Interviewer: What surface does the binder cover?

Designer: A mostly helical face of a carrier domain-containing protein from Amycolatopsis, with exposed hydrophobic side chains among charged and polar ones. The binder is a nanobody. Every structure and binding effect we discuss is a computational prediction, not a measurement.

Interviewer: The target sequence is: MIENSERSAREQEFGAVIADLLVKIAADVDIGHLSSDAIVNDEAIRHRDLADLGLGSLDWIKLAVMVANETGFELPDEALTNSGRRTIAGWSDALASASCHRRNWPDQRDRSSEREDAHAG

The starting nanobody is: QVQLQESGGGLVQAGGSLRLSCAASGSISSSNFMGWYRQAPGKQRELVAVIRRRFTYYADSVKGRFTISRDNAKNTVYLQMDSLRPEDTAVYYCNAILASGDPEMYWGQGTQVTVSS

In silico complex, binder last:
């Protein structure tokens, strides 16, 4: 229950990140009428192939690079090659899964050092 | 800063082959996307193929006929174009995307490929 809520919250956060970056790219092209709020609240847009959003093939690869830079997680190959996964929803799911793997991995040096040394303020 | 220099374009008969090369200079590595785009007269520039590490992607119109590859020692990306068709006639541009901060796209000057029937 709590992990499902945390995963869902992460998926929504990643969706918002992807939508914000998409709007940033769209401001450079003729489809700049999309807003982040319209994107995250429209299930049809969230499941649309990013290659088919009118950005042209130039911009969805740039978007993938921007997403990796912003989130710190690389998208898996199937999120780039599979049109059903090359969507805001598919990328959000993949990033949420990657973030849960890092949280669930018992790398005590990286994780416990940061967490235990992270005092209030 | 990245500079890209294409070579290998020319005139070829339908069914023939060409190999394009793109030599990259500057701060670019196999972890960056590099690729080939093309633009025919009166059309928008379109993706042909991209490569990053082991990942490759091809436009449907060229799958099975074109092969992208990279020689990391020479910092060079190649496009092997087989079974060429007149509709492959275009200016072919090499591209690289640097992934630091806001990604920057770099373009070569382009090389003409003309396929006669």
């Amino acid at each position: 229950m709590i992990e499902n809520s945390e995963r869902s919250a992460r998926e929504q956060e990643f969706g918002a990140v992807i939508a914000d970056l998409l709007v940033k790219i769209a401001a450079d092209v003729d489809i700049g009428h999309l807003s982040s709020d319209a994107i995250v609240n429209d299930e049809a847009i969230r499941h649309r192939d990013l290659a088919d959003l009118g950005l042209g093939s130039l911009d969805w690869i740039k978007l993938a690079v921007m997403v990796a830079n912003e989130t710190g997680f690389e998208l898996p190959d199937e999120a780039l090659t599979n049109s059903g996964r090359r969507t805001i929803a598919g990328w959000s799911d993949a990033l949420a899964s990657a973030s849960c793997h890092r949280r669930n991995w018992p790398d005590q040096r990286d994780r416990s050092s940061e967490r235990e040394d992270a005092h209030a303020g | 800063q990245v500079q890209l220099q294409e070579s290998g374009g020319g005139l070829v008969q339908a069914g023939g082959s060409l190999r394009l090369s793109c030599a990259a200079s500057g701060s670019i590595s196999s972890s960056n996307f590099m690729g080939w785009y093309r633009q025919a007269p009166g059309k928008q520039r379109e993706l042909v193929a991209v490569i990053r590490r082991r990942f490759t992607y091809y436009a449907d119109s060229v799958k099975g006929r074109f092969t992208i590859s990279r020689d990391n020692a020479k910092n060079t990306v190649y496009l092997q174009m087989d079974s060429l068709r007149p509709e492959d006639t275009a200016v072919y541009y090499c591209n690289a995307i640097l992934a630091s901060g806001d990604p920057e796209m770099y373009w070569g000057q382009g090389t003409q490929v003309t396929v006669s029937s």

Numbering is sequential along each chain, with no antibody scheme, and mutations are always in the binder. Take P103G/M105D in CDR3. P103 rests against target V65 and M66, while M105 grazes L58 and K62. Does the target get a stronger partner?

Designer: No, an equivalent one in the prediction, so the starting design stays. D105 forms a salt bridge with target K62, but G103 only brushes K62 and M66. The new charge pair may offset the lost packing.

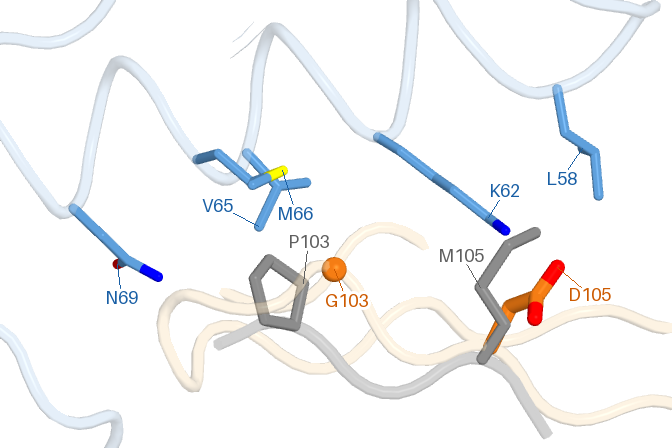
P103G/M105D near target L58, K62, V65 and M66, with old side chains gray, new ones orange and target residues blue. The close-ups each come from a single predicted structure, whose polar contacts are dashed; the text follows the consensus of the predictions, so the two can differ.

Interviewer: Briefly, A99M/P103G and binding? A99, also in CDR3, just reaches target V65 and N69, and P103 lies against V65 and M66.

Designer: Predicted binding improves, making this the best design so far. M99 settles onto target V65, the G103 backbone hydrogen-bonds to K62, and binder I97 gains contact with I61. Methionine probably covers hydrophobic surface that alanine cannot, perhaps helped by a more flexible loop.

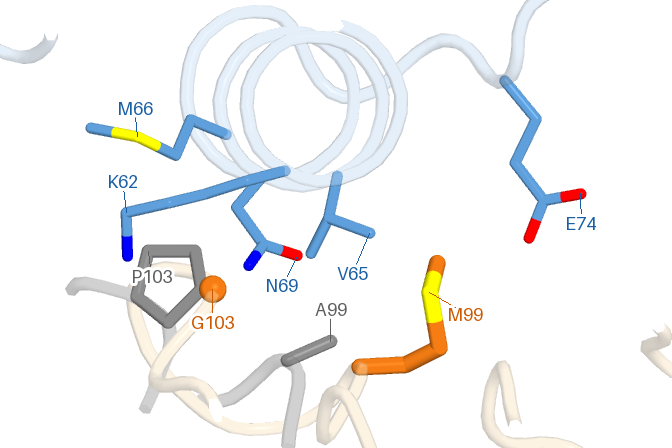
A99M/P103G beside target K62, V65, M66 and N69.

Interviewer: F55 in CDR2 sits on target L80 and T81, and L98 in CDR3 skims V65. If we make F55H/L98D, do we lose affinity?

Designer: Yes, predicted affinity falls sharply, and no reliable pose emerges. Both mutations put polar groups in place of hydrophobic ones, which may be costly, but I can't separate their effects.

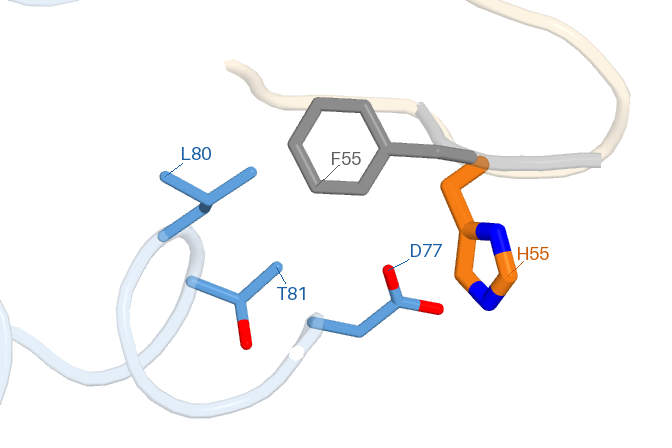
F55H overlaid on the earlier design's pose, near target D77, L80 and T81.

Interviewer: In CDR2, R54 has no lasting target contact, while D102 in CDR3 brushes target K62, M66 and N69. Does R54T/D102N make a stronger partner?

Designer: Yes, a stronger one as modelled, and both mutations carry forward. T54 stays clear of the target and N102 keeps the same light contacts. Two charges are gone, but the contacts don't explain the gain.

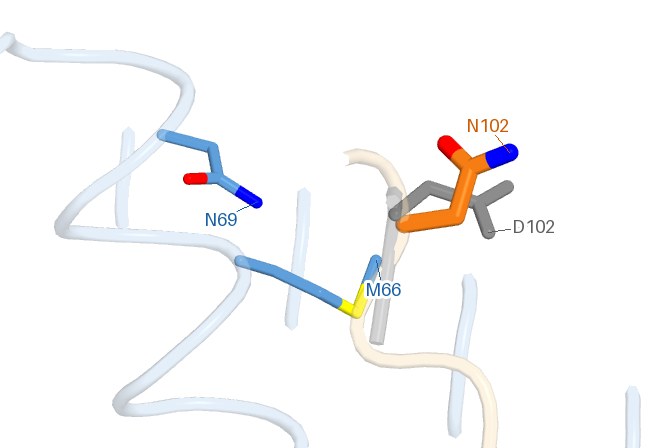
D102N beside target M66 and N69.

Interviewer: What does R53Y/S100H do to binding? R53 in CDR2 forms a salt bridge with target E74, and S100 in CDR3 grazes N69.

Designer: Essentially nothing in the prediction, so we keep the best design so far. Y53 makes no steady contact, and H100 still grazes N69. That salt bridge seems dispensable, perhaps because binder R52 also pairs with E74.

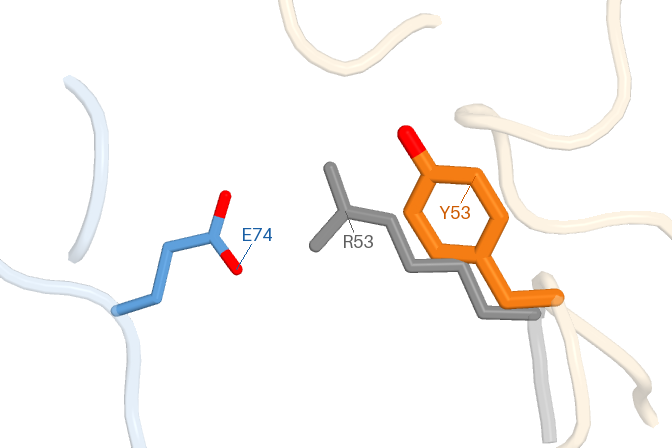
R53Y near target E74.

Interviewer: Y57 in CDR2 leans on target W60, and G101 in CDR3 lightly meets N69. Does Y57E/G101A cost affinity?

Designer: Yes, predicted affinity drops steeply, leaving no trustworthy pose. Glutamate is probably a poor cover for a tryptophan ring, though losing glycine could also strain CDR3.

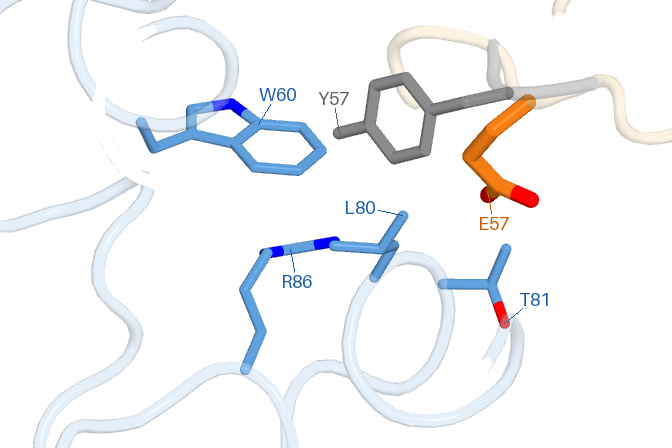
Y57E overlaid on the earlier design's pose, near target W60, L80, T81 and R86.

Interviewer: Is S100H/N102T a stronger partner than the best design so far? Both original residues skim target N69, and N102 also skims K62 and M66.

Designer: No, it is predicted to be weaker. H100 stays near N69, but T102 no longer reaches it, and binder V50 loses contact with target I61. S100H was part of a neutral pair earlier, so I suspect the branched threonine fits less well than asparagine.

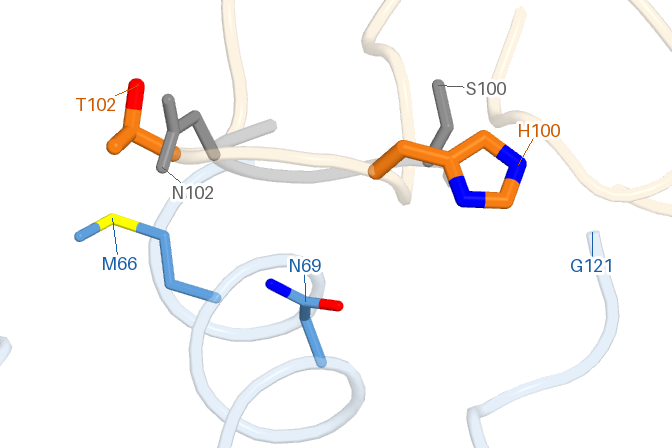
S100H/N102T near target M66 and N69.

Interviewer: F55L/M99F and binding? F55 spans target D77, L80 and T81. M99 covers V65, and its backbone hydrogen-bonds to N69.

Designer: Modelled binding is impaired. L55 keeps only D77, while F99 contacts V65 and A68 but loses the hydrogen bond. Leucine may be too small for its patch, and the rigid ring at 99 may displace the backbone.

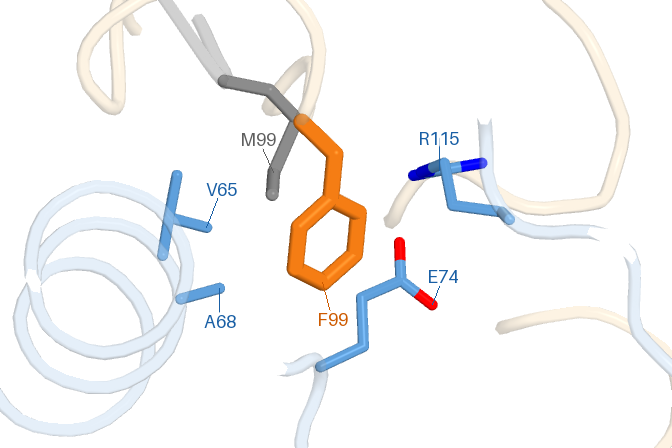
M99F near target V65, A68 and E74.

Interviewer: F33 in CDR1 lies across target I61 and V65, and G103 brushes K62, V65, M66 and N69. Do we lose affinity with F33S/G103M?

Designer: Yes, a great deal by the prediction, and the binder has no convincing pose. Serine would leave a hydrophobic patch uncovered, and methionine could crowd CDR3 against the helix. Either might be enough.

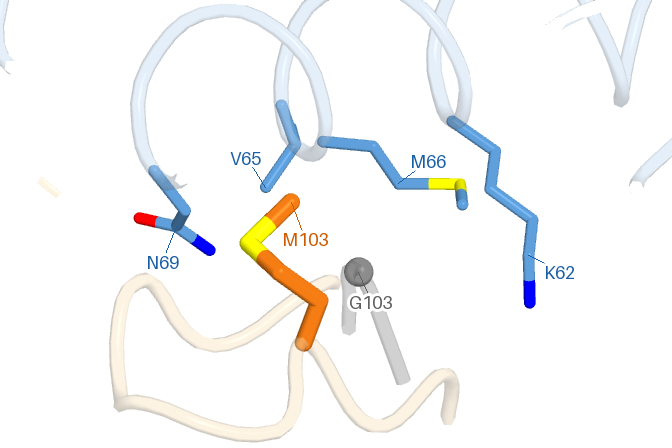
G103M overlaid on the earlier design's pose, near target K62, V65, M66 and N69.

Interviewer: T56 in CDR2 grazes target T81, and I97 in CDR3 presses against I61 and V65. Would T56I/I97F give a stronger partner?

Designer: No, a far weaker one in the prediction, with no dependable pose. My guess is that phenylalanine is too bulky for the spot isoleucine fills, though this pair alone can't show that.

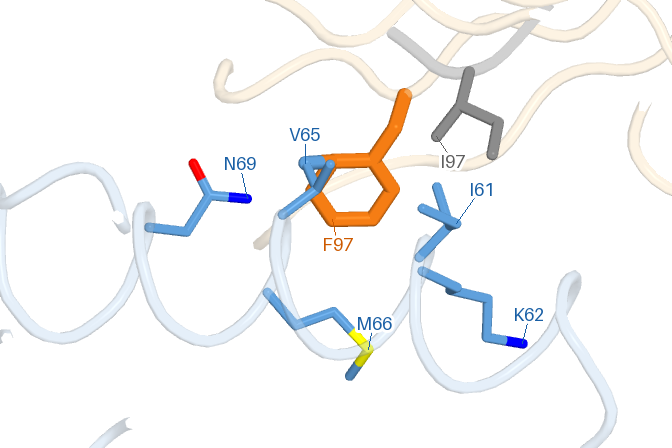
I97F near target I61, K62, V65, M66 and N69.

Interviewer: How does F55Y/T56S affect binding? F55 contacts target D77, L80 and T81, with T56 at the edge of T81.

Designer: It impairs predicted binding. S56 still skims T81, but Y55 holds only D77. The added hydroxyl may shift the ring away from L80 and T81.

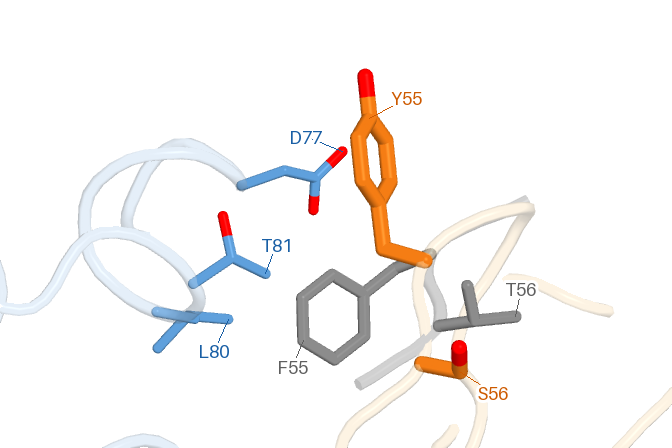
F55Y/T56S beside target D77, L80 and T81.

Interviewer: If we make T56I/Y57M, does affinity fall? T56 brushes target T81, and Y57 rests on W60.

Designer: No, we gain predicted affinity, and this becomes the best design so far. I56 has no steady contact, and M57 keeps hold of W60. Binder framework residue Y37 gains a hydrogen bond to target S57, and binder N102 now nestles against M66. Flexible methionine may let the whole binder seat better, though I56 could contribute. Tolerating T56I here also points to I97F as the earlier problem.

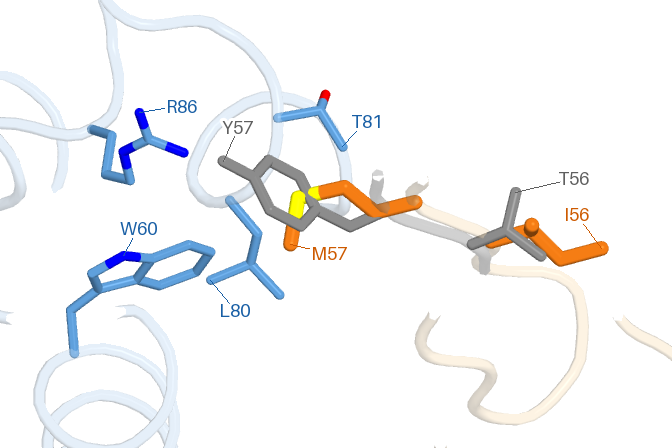
T56I/Y57M near target W60, L80, T81 and R86.

Interviewer: R52 in CDR2 has a salt bridge to target E74, and L98 skims V65. Is R52Y/L98F a stronger partner?

Designer: No, it is predicted to be much weaker, and its pose is uncertain. Tyrosine cannot supply the charge that pairs with E74, a plausible cause. However, both mutants that alter L98 have lost their pose, so that residue may matter too.

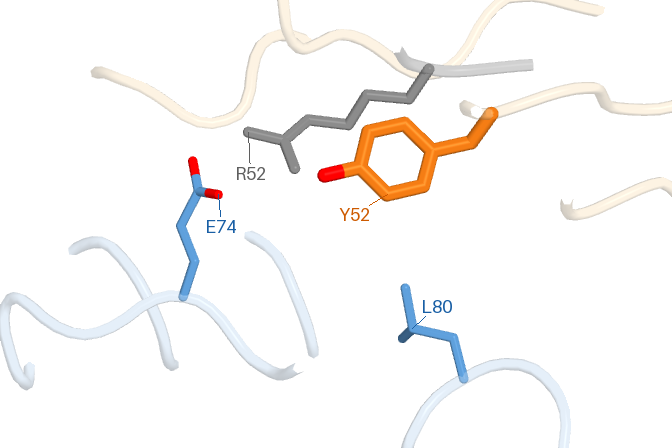
R52Y near target E74 and L80.

Interviewer: Briefly, F33W/F55Y? F33 now covers target I61, V65 and L80, while F55 covers D77, L80 and T81.

Designer: Computed binding is impaired. W33 loses V65 and Y55 loses T81, although binder M57 picks up T81. Both patches seem better matched to phenylalanine than to larger rings bearing polar groups.

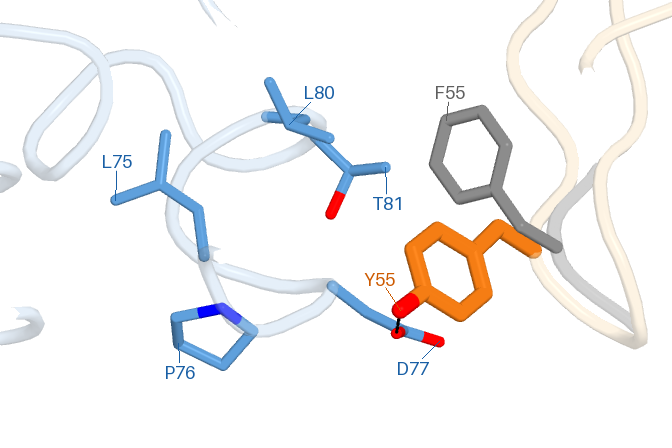
F55Y near target D77, L80 and T81.

Interviewer: V50 in CDR2 contacts target I61, and N95 at the base of CDR3 just reaches L58. Does V50L/N95Y lose affinity?

Designer: Yes, the predicted loss is large. L50 keeps I61 and Y95 lies against L58, but binder R53 loses its salt bridge to E74, and N102 loses both its M66 contact and a hydrogen bond to N69. Extra bulk in the middle probably lifts the edges of the interface.

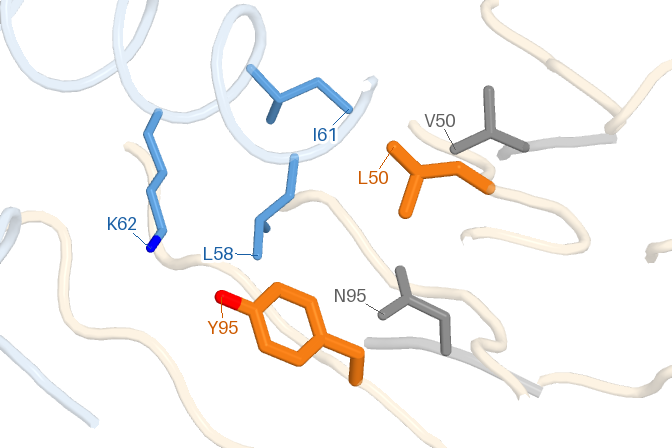
V50L/N95Y near target L58, I61 and K62.

Interviewer: N32 in CDR1 makes no steady target contact, and R53 pairs with target E74. Does N32D/R53Y give a stronger partner?

Designer: Yes, a stronger one by the prediction, so it is the new best design so far. Neither new residue holds a steady contact, and the contacts leave the gain unexplained. It does reinforce the idea that the salt bridge from 53 is optional.

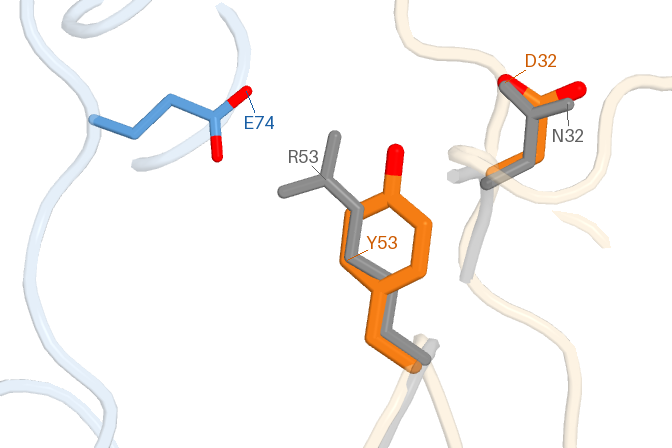
N32D/R53Y near target E74.

Interviewer: M57Y/M105D and binding? M57 rests on target W60, and M105 now lies against L58 and K62.

Designer: Predicted binding is badly impaired. Y57 keeps W60, but D105 only grazes K62. Binder F33 loses L80, Y37 loses its hydrogen bond to target S57, and N102 loses M66. Those last two contacts arrived with T56I/Y57M, so restoring tyrosine may undo that seating. M105D was part of a neutral pair earlier, but here it gives up packing and forms no salt bridge.

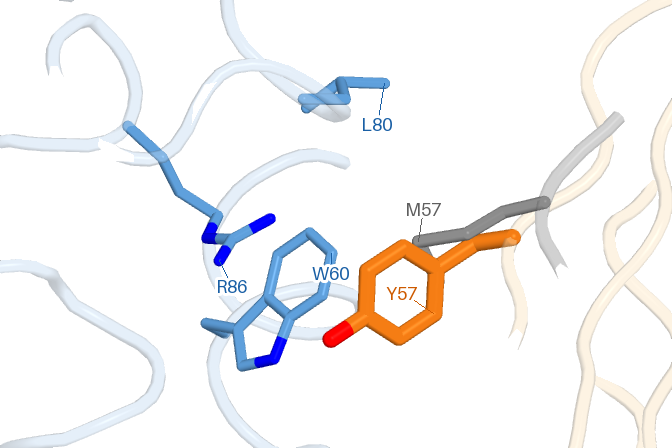
M57Y near target W60, L80 and R86.

Interviewer: R52 pairs with target E74, and I56 brushes T81. If we make R52K/I56P, do we lose affinity?

Designer: Yes, predicted affinity falls a long way. K52 keeps the salt bridge, P56 still brushes T81, and binder Y53 and M57 gain contacts with E74 and T81 respectively. Yet binder F55 slips off L80. Proline may distort CDR2, or lysine may be an imperfect substitute for arginine's broad charged group.

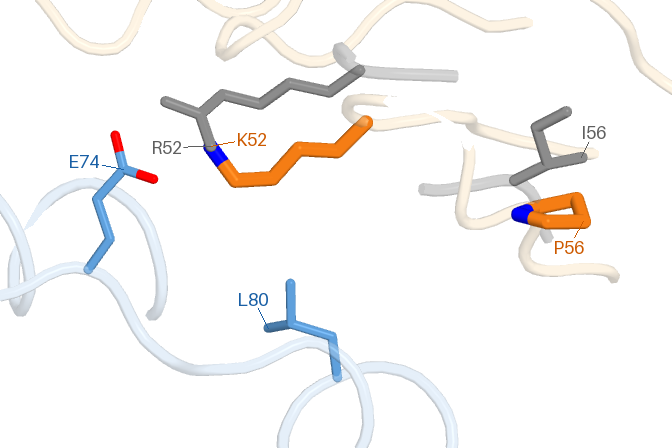
R52K/I56P near target E74 and L80.

Interviewer: Which design is best overall?

Designer: The one carrying N32D/R53Y/R54T/T56I/Y57M/A99M/D102N/P103G. It is predicted to bind far better than the start, with a confidently modelled interface.

Its sequence is: QVQLQESGGGLVQAGGSLRLSCAASGSISSSDFMGWYRQAPGKQRELVAVIRYTFIMYADSVKGRFTISRDNAKNTVYLQMDSLRPEDTAVYYCNAILMSGNGEMYWGQGTQVTVSS

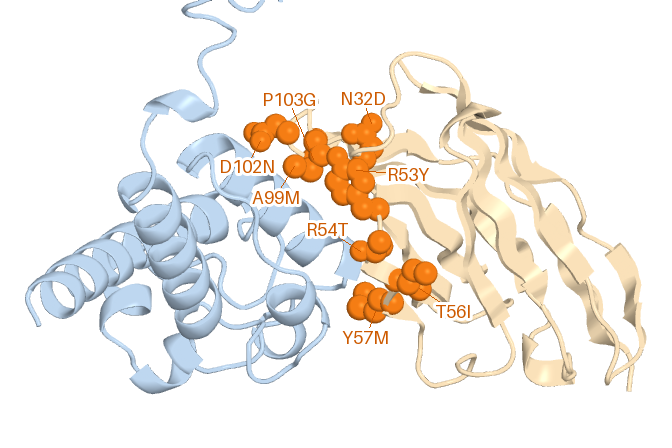
The whole final complex, with the target pale blue, the binder pale orange and side chains that differ from the start as orange spheres.

Interviewer: So what does this target want from a binder?

Designer: The predictions favor closely fitted hydrophobic coverage. Binder F33, V50 and I97 meet target I61, F33 and M99 cover V65, and Y37, M105 and W107 cover L58. They favor phenylalanine at 55 against target D77, L80 and T81, methionine at 57 against W60, and flexible glycine at 103.

Polar contacts complete the site: binder R52 with target E74, Y37 with S57, and N102 and the M99 backbone with N69. Position 53 needs no positive charge.

Since mutations came in pairs, individual blame is tentative, but the predictions discourage extra bulk at 50, 95 and 97, polar replacements for residues covering hydrophobic patches, proline at 56, and changes to F33, R52, F55 or L98. They also show that a new contact or salt bridge is no guarantee of improvement, because what matters seems to be whether the rest of the interface stays seated.